The target was a YozE SAM-like domain-containing protein from Vagococcus, possibly a single domain of it.

Target sequence: MRSFYDYILSQRQARIDTARSRLCEAIAQDSQFPKHDSSYHRISSYLEDYGDYVETMDVFDLLWEDYLIATKQTDSKY

Its site combined an acidic helical face (Asp58, Asp61, Glu65, Asp66), nearby Tyr40, Leu62, Leu68 and Ile69, and a tail running from Gln73 to Tyr78. The binder was a 114-residue nanobody, numbered sequentially rather than by an antibody scheme.

Starting sequence: DVQLQESGGGLVQAGGSLRLSCAASGSVSGFHYMGWWRQAPGKEREFVARIYSSGSTSLADSVKGRFTISIDSAENTLALQMNRLKPEDTAVYYCFAVGERLYWGQGTQVTVSS

Computed backbone of the complex, before any changes:
């Protein structure tokens, strides 16, 4: 299971300037990011407390949803 | 284990309104947030709205001022009030919830005719 941080590294698109790509790049360069954590609560709290680079938490939530889908952390009934 | 079931979709003329509902089999108080996506044929999934456990909401720019998201925790239901509908709102609408996992329903079709 990939961590959220490893997922973010896979989503970096340095040549694309969107809110999504800017957040991916900022997280990748944050040396204090909790790289092995996969808890939504702990990661979202970290970003709220220490993520001065976060424009809005909406972008994080979009990335989080993409992460859960990509790593199959979904209800498999569908 | 949580199951989500959407209802309230249908055919409506442009300018009309629809109210979508999403029934949850588990407690909605355990989620970080719930929301709606939509997907039109041949297009990627598009975020529509979220409501957080705090009661805060977020809406996509394309629906701000027209759609309202709400939750009735007593009835374990999520609602999306859709006003001033446009043909470009035509899509399958999916209810979703984020807790430890991502849960989503089967979807309900909304078709807006001009």
């Amino acid at each position: 299971m990939r961590s959220f941080y490893d997922y973010i590294l896979s989503q970096r698109q340095a040549r694309i300037d969107t809110a999504r790509s800017r957040l991916c790049e900022a997280i990748a360069q944050d040396s204090q990011f909790p790289k092995h954590d996969s808890s939504y609560h702990r990661i979202s709290s970290y970003l709220e407390d220490y993520g001065d680079y976060v424009e809005t938490m909406d972008v994080f939530d979009l990335l989080w949803e993409d992460y859960l889908i990509a790593t199959k952390q979904t209800d498999s009934k569908y | 284990d949580v199951q989500l079931q959407e209802s309230g979709g249908g055919l409506v003329q442009a300018g009309g309104s629809l109210r979508l509902s999403c029934a949850a089999s588990g407690s909605v108080s355990g989620f970080h947030y719930m929301g709606w996506w939509r997907q039109a044929p041949g297009k990627e999934r598009e975020f529509v709205a979220r409501i957080y456990s705090s009661g805060s909401t977020s809406l996509a720019d394309s629906v701000k001022g027209r759609f309202t998201i709400s939750i009735d925790s007593a009835e374990n239901t999520l609602a999306l009030q859709m006003n001033r509908l446009k043909p470009e709102d035509t899509a399958v609408y999916y209810c979703f919830a984020v807790g430890e996992r991502l849960y989503w329903g089967q979807g309900t079709q909304v078709t807006v005719s001009s």

Each trial was compared with the baseline, the best design up to that point. All structures and binding outcomes were computed, and none was measured.

## Trial 1: S58Y

S58Y replaced the binder's CDR2 Ser58, which hydrogen-bonded to target Asp58. The variant was predicted to be a weaker binder than the baseline. Tyrosine kept the bond and packed against Asp58, but binder Arg50 lost its packing on target Asp61 and Leu62. The larger ring may have disturbed this neighbor.

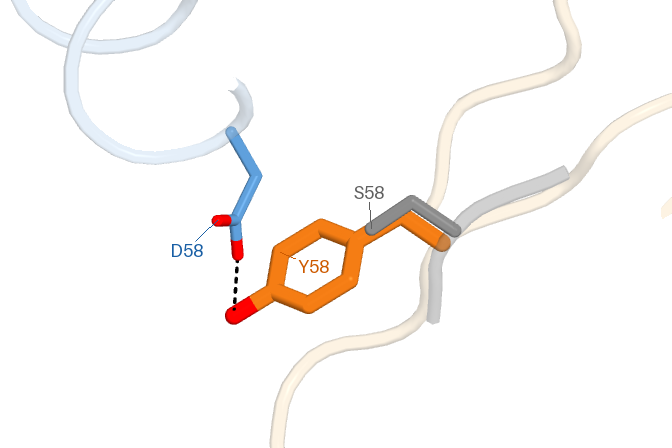
S58Y beside target Asp58, with the old side chain gray, the new one orange and the target blue. Here and below, any dashes link polar atoms that lie close in one sampled model; only those that persist from model to model count as bonds in the text.

## Trial 2: Y33G

Binder Tyr33, in CDR1, lay against target Tyr40, Asp61 and Glu65, hydrogen-bonding to Glu65 and the Asp61 backbone. Relative to the baseline, Y33G made the predicted interaction much weaker. Glycine held no lasting contact, and binder Trp37 also lost its hold on Glu65. New contacts elsewhere, with target Asp58 and Tyr78, apparently could not make up for the missing ring and hydroxyl.

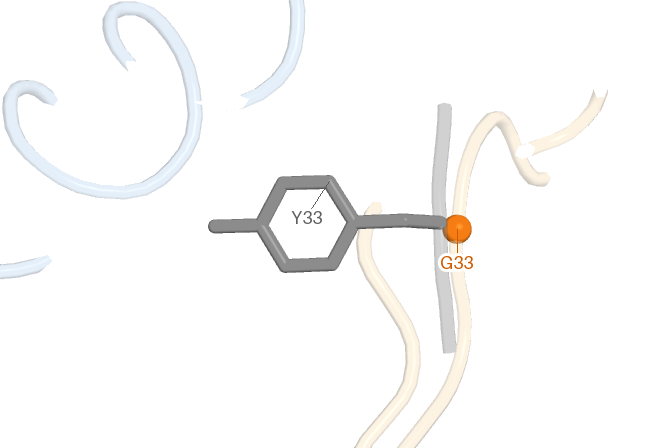
Y33G, with the old binder laid onto the new pose and no target residue near enough to draw.

## Trial 3: R101E

R101E reversed the charge of the binder's CDR3 Arg101, which touched target Gln73 and hydrogen-bonded to the Thr74 backbone. With this substitution, binding was expected to be far poorer. Glutamate found no steady partner, and the pose shifted, bringing binder Leu102 and Trp104 to target Lys72. Repulsion from target Asp75 may have contributed.

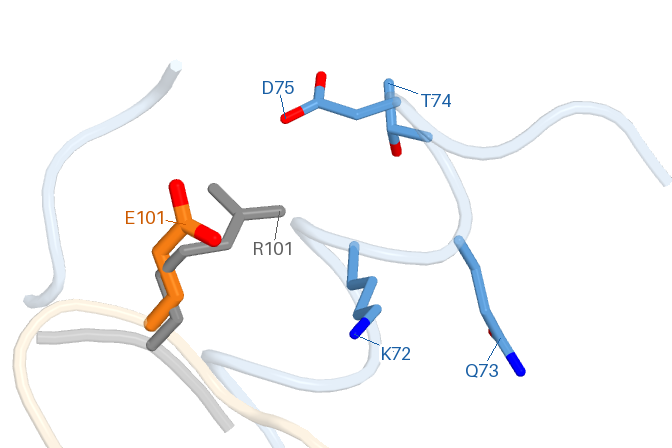
R101E with target Lys72, Gln73, Thr74 and Asp75.

## Trial 4: Y33D

Y33D put a short acid in place of the binder ring that met target Tyr40, Asp61 and Glu65. In the prediction, it seemed to strongly disfavor complex formation. No reliable pose emerged. A carboxylate facing two target acids probably added repulsion to the loss of packing.

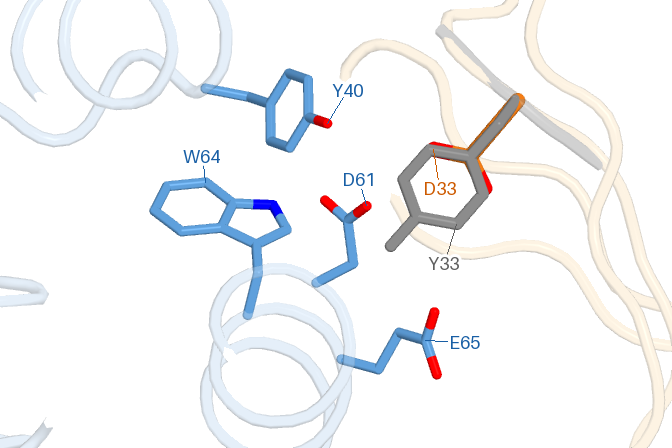
Y33D laid onto the baseline pose, with target Tyr40, Asp61, Trp64 and Glu65.

## Trial 5: Y33S+R50M

Y33S+R50M changed two binder partners of target Glu65: Tyr33, which hydrogen-bonded to it, and Arg50, which formed a salt bridge with it while resting on Asp61 and Leu62. The variant was predicted to be a far weaker binder than the baseline and could not be placed with confidence. Losing both the ring and the charge was a plausible cause, though their shares could not be separated.

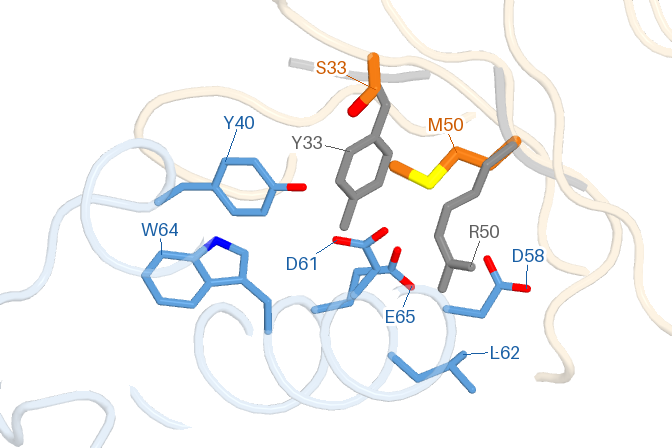
Y33S+R50M laid onto the baseline pose, with target residues including Tyr40, Asp61, Leu62 and Glu65.

## Trial 6: G99L+R101L

G99L+R101L altered the binder's CDR3, where Gly99 had no steady contact and Arg101 met target Gln73 and Thr74. The pair made the predicted interaction stronger and became the baseline. Leu99 stayed out of contact, while Leu101 packed on Gln73 without the bond to Thr74. Binder Arg50 lost contact with target Leu62. Nonpolar packing may have suited the tail, but the contacts did not clearly explain the gain, and neither substitution was isolated.

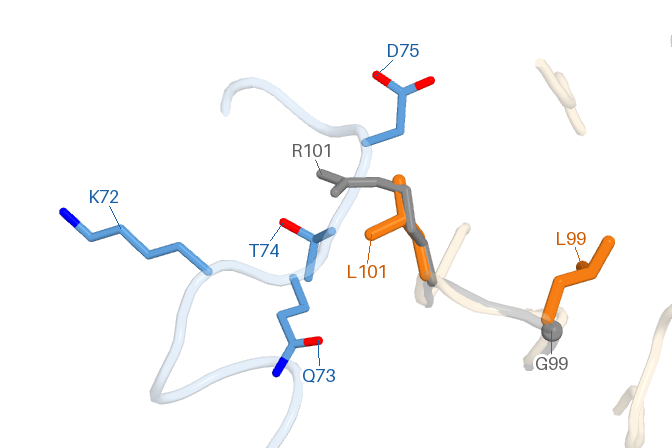
G99L+R101L with target Lys72, Gln73, Thr74 and Asp75.

## Trial 7: Y33K

Y33K introduced a positive charge where binder Tyr33 contacted target Tyr40, Asp61 and Glu65. Binding was expected to be far poorer. Lysine formed salt bridges with both acids and packed on Tyr40 and Glu65, but the hydrogen bond to the Asp61 backbone disappeared, as did that from binder Trp37 to Glu65. Complementary charge seemed a poor replacement for tyrosine's shape and bonding geometry.

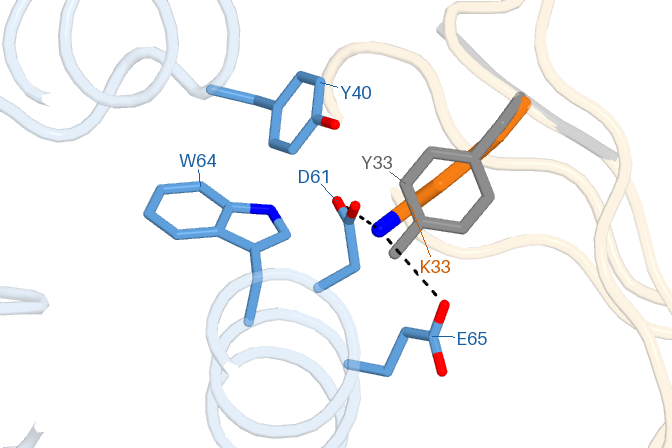
Y33K with target Tyr40, Asp61, Trp64 and Glu65.

## Trial 8: S53N+L101R

S53N+L101R changed binder Ser53, which had no stable target contact, and Leu101, which rested on target Gln73. The pair was predicted to disfavor complex formation. Asn53 gained no partner, while arginine kept the Gln73 contact and recovered its bond to the Thr74 backbone. This fitted a preference for leucine at 101, although an effect of Asn53 could not be excluded.

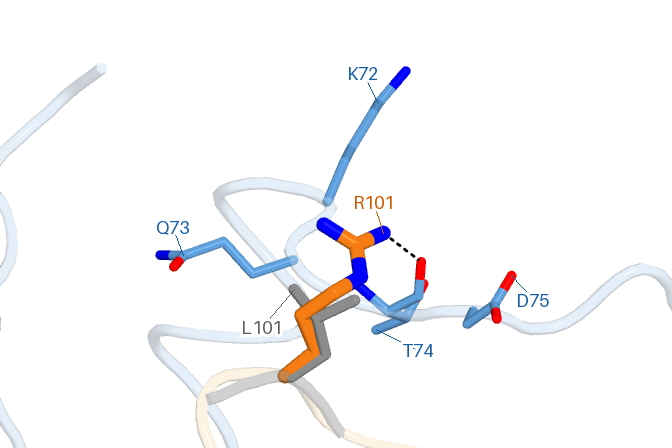
L101R with target Lys72, Gln73, Thr74 and Asp75.

## Trial 9: R50F

R50F replaced binder Arg50, which in this baseline formed salt bridges with target Asp58 and Glu65 and leaned on Asp61. The variant was computed to be a much weaker binder. Phenylalanine packed against all three acids and Leu62. Covering carboxylates without offering a countercharge was the likely cost.

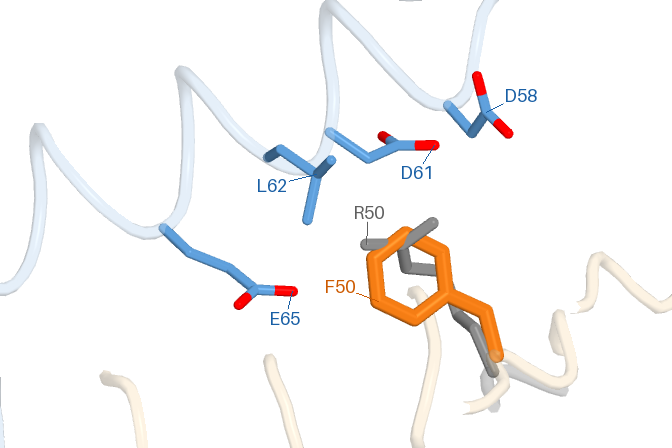
R50F with target Asp58, Asp61, Leu62 and Glu65.

## Trial 10: S54D+L99G

S54D+L99G changed two binder residues that lacked steady target contacts. The pair made the predicted interaction neither stronger nor weaker, so the baseline stayed. Neither new residue engaged the target. Binder Gln3 reached target Lys77, while binder Tyr33 lost its bond to the Asp61 backbone. Unless the substitutions offset each other, Leu99 had probably mattered little in trial 6.

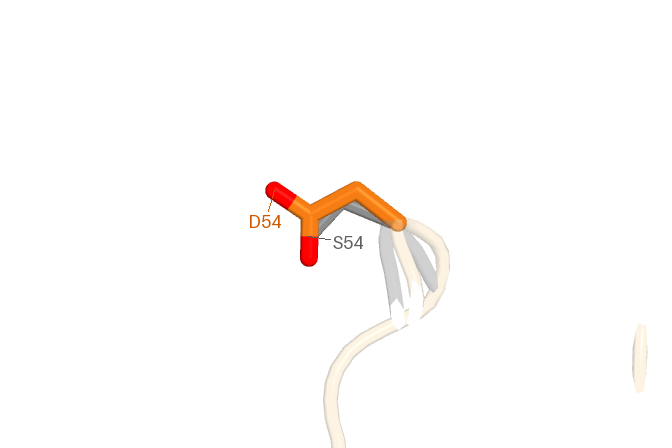
S54D, with no target residue close enough to draw.

## Trial 11: Y33W+L101F

Y33W+L101F enlarged binder Tyr33, against target Tyr40, Asp61 and Glu65, and binder Leu101, against Gln73. With both substitutions, binding was expected to be much poorer. The complex had no dependable pose from which to read contacts. Tryptophan may have fitted badly where tyrosine's hydroxyl had served, but phenylalanine could also have contributed.

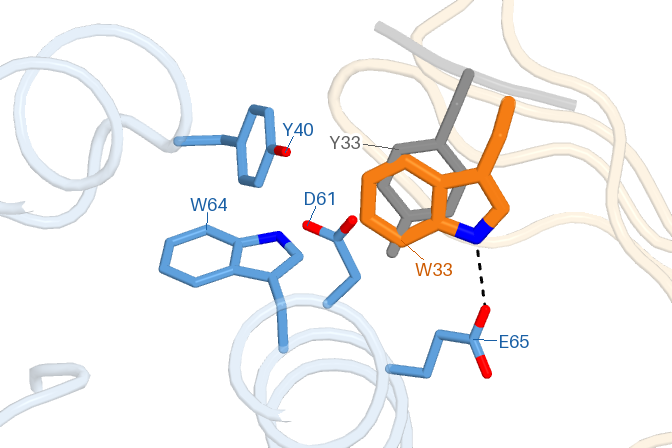
Y33W with target Tyr40, Asp61, Trp64 and Glu65.

## Trial 12: Y33K+S58D

Y33K+S58D replaced the binder's tyrosine on the acidic helix and its serine bonded to target Asp58. In the prediction, the pair seemed to heavily disfavor complex formation, and the pose was uncertain. Y33K alone had already been costly, and an aspartate facing target Asp58 may have added repulsion.

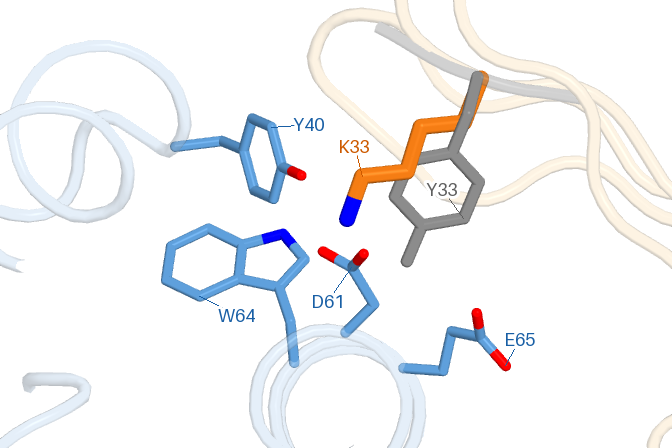
Y33K laid onto the baseline pose, with target Tyr40, Asp61, Trp64 and Glu65.

## Trial 13: L101N

L101N exchanged binder Leu101, packed on target Gln73, for a polar residue of similar size. The variant was predicted to be a far weaker binder than the baseline. Asparagine made no lasting contact, and binder Leu102 traded its backbone bond with Gln73 for one to target Lys72. Leucine at 101 may have helped keep CDR3 aligned with the tail.

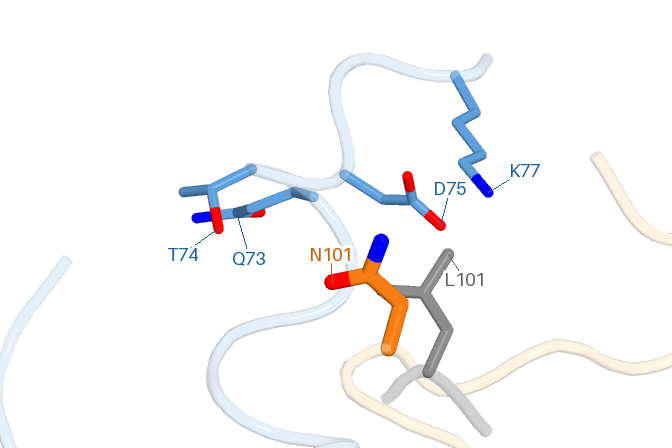
L101N with target Gln73, Thr74, Asp75 and Lys77.

## Trial 14: Y103T

Y103T shortened the binder's CDR3 Tyr103, whose side chain lay against target Asp75. It made the modelled interaction stronger and joined G99L+R101L in the baseline. Threonine hydrogen-bonded to the Asp75 backbone, binder Leu101 now also reached Asp75, and binder Arg50 regained target Leu62. The smaller residue may have let the tail settle closer to CDR3.

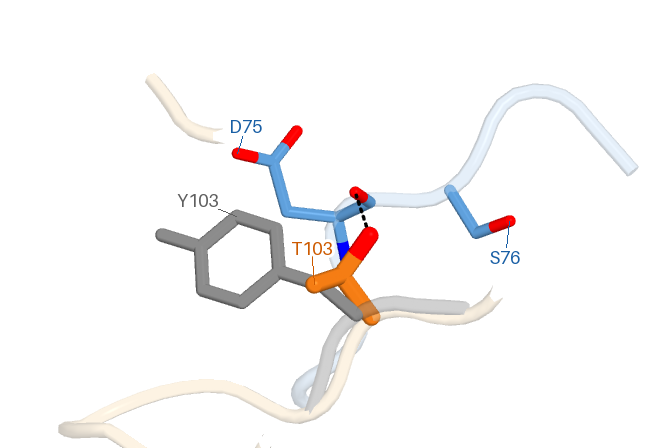
Y103T with target Asp75 and Ser76.

## Trial 15: R50K

R50K kept the charge of binder Arg50, which now touched target Asp61 and Leu62 and formed a salt bridge with Glu65. Binding was expected to be better, and the substitution was carried forward. Lysine paired with Asp58 and Asp61 instead, while binder Phe47 lost contact with Leu62. Its compact charged tip may have fitted well between those acids, leaving Glu65 to binder Tyr33 and Trp37.

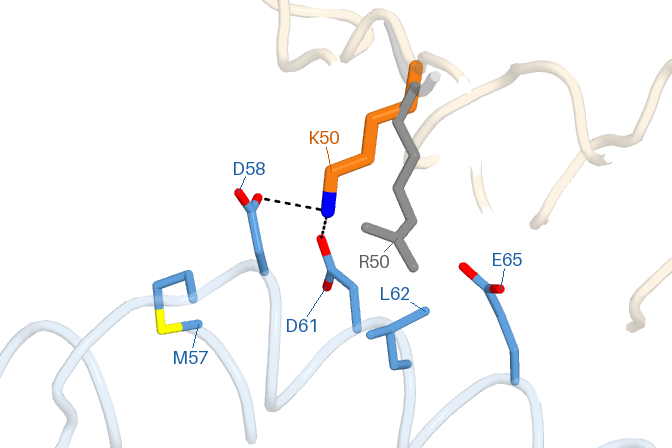
R50K with target Met57, Asp58, Asp61, Leu62 and Glu65.

## Trial 16: K50Q+L102R

K50Q+L102R changed binder Lys50, paired with target Asp58 and Asp61, and binder Leu102, which packed on Leu68 and Ile69 and made backbone bonds with Gln73 and Asp75. The pair was predicted to strongly disfavor complex formation. No convincing pose was found. Either removing the salt bridges or pressing a charge onto the hydrophobic patch could have been responsible.

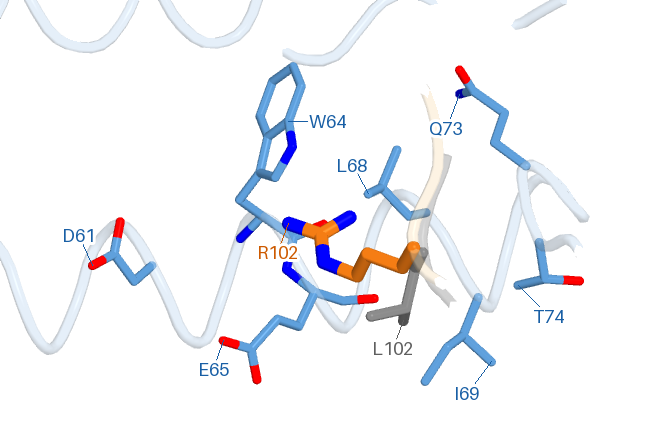
L102R laid onto the baseline pose, with target residues including Leu68, Ile69, Gln73 and Thr74.

## Trial 17: Y52R+L101T

Y52R+L101T replaced binder Tyr52, which packed on and hydrogen-bonded to target Asp61, and binder Leu101, which spanned Gln73 through Asp75. The variant was computed to be a much weaker binder than the baseline. Arg52 formed a salt bridge with target Asp58 and left Asp61. Thr101 kept only Gln73 and Thr74, though binder Thr103 gained packing on Asp75. Reduced packing at either substituted position may have outweighed the new charge pair.

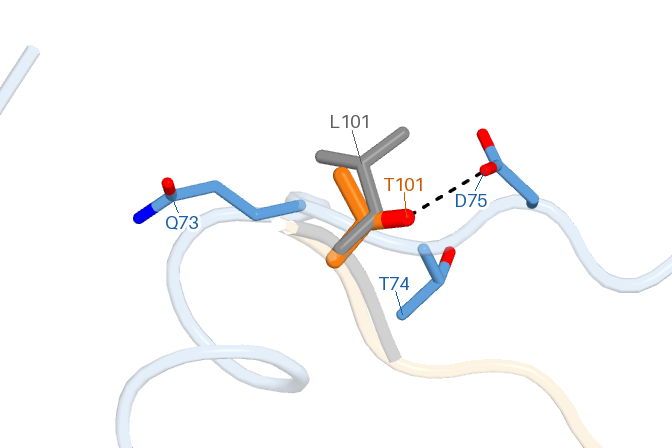
L101T with target Gln73, Thr74 and Asp75.

## Trial 18: Y33R+K50R

Y33R+K50R placed arginines at binder Tyr33, which met target Tyr40, Asp61 and Glu65, and binder Lys50, which bridged Asp58 and Asp61. The pair made the predicted interaction far weaker, with no trustworthy pose. Since earlier baselines had accommodated Arg50, the loss of tyrosine was the likelier main cause, though Y33R was not tried alone.

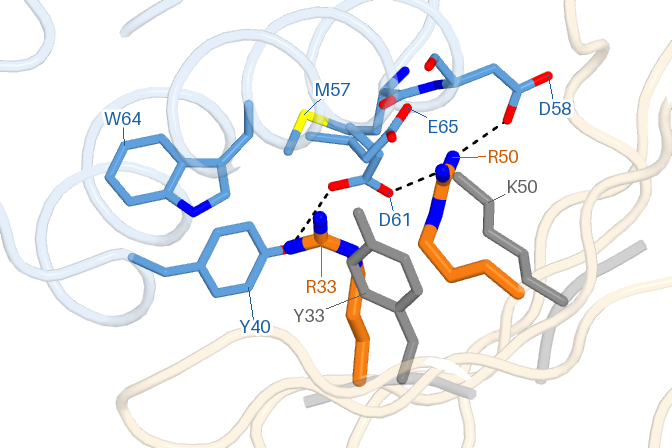
Y33R+K50R laid onto the baseline pose, with target residues including Tyr40, Asp58, Asp61 and Glu65.

## Resulting design

The best design carried R50K+G99L+R101L+Y103T. It was predicted to bind far better than the starting nanobody, and its interface was modelled with confidence.

Final sequence: DVQLQESGGGLVQAGGSLRLSCAASGSVSGFHYMGWWRQAPGKEREFVAKIYSSGSTSLADSVKGRFTISIDSAENTLALQMNRLKPEDTAVYYCFAVLELLTWGQGTQVTVSS

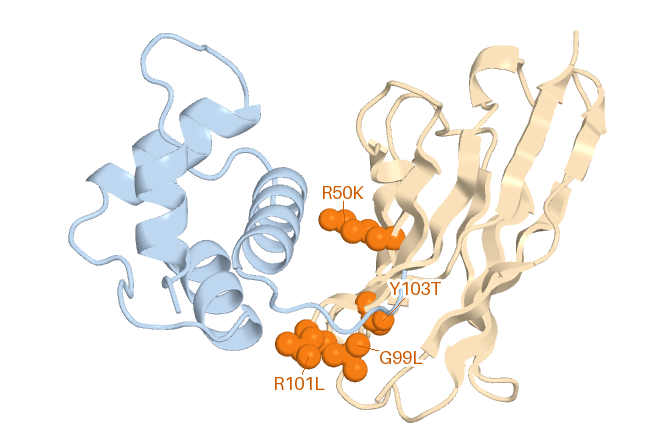
The whole final complex, with the target pale blue, the binder pale orange and side chains that differ from the start as orange spheres.

## What the predictions favored

On the acidic helix, the predictions favored tyrosine at binder position 33, packing against target Tyr40 and hydrogen-bonding to Glu65 and the Asp61 backbone. Every variant that replaced it fared far worse, even with a positive charge. Charge was favored at binder position 50, where lysine paired with target Asp58 and Asp61 and outperformed arginine. Binder Trp37, Tyr52 and Ser58 supplied the surrounding hydrogen bonds.

Along the target's tail, the favored CDR3 had leucine at 101 against Gln73 through Asp75 and a small, hydrogen-bonding threonine at 103. Between them, binder Leu102 paired with the tail's backbone and covered target Leu68 and Ile69, although it was never varied alone.

The predictions argued against losing Tyr33, removing the positive charge at 50, placing a bulky ring at 58, or putting an acidic or short polar residue at 101. Overall, they favored tyrosine and a well-placed lysine on the helix, with leucines and threonine fitted along the tail.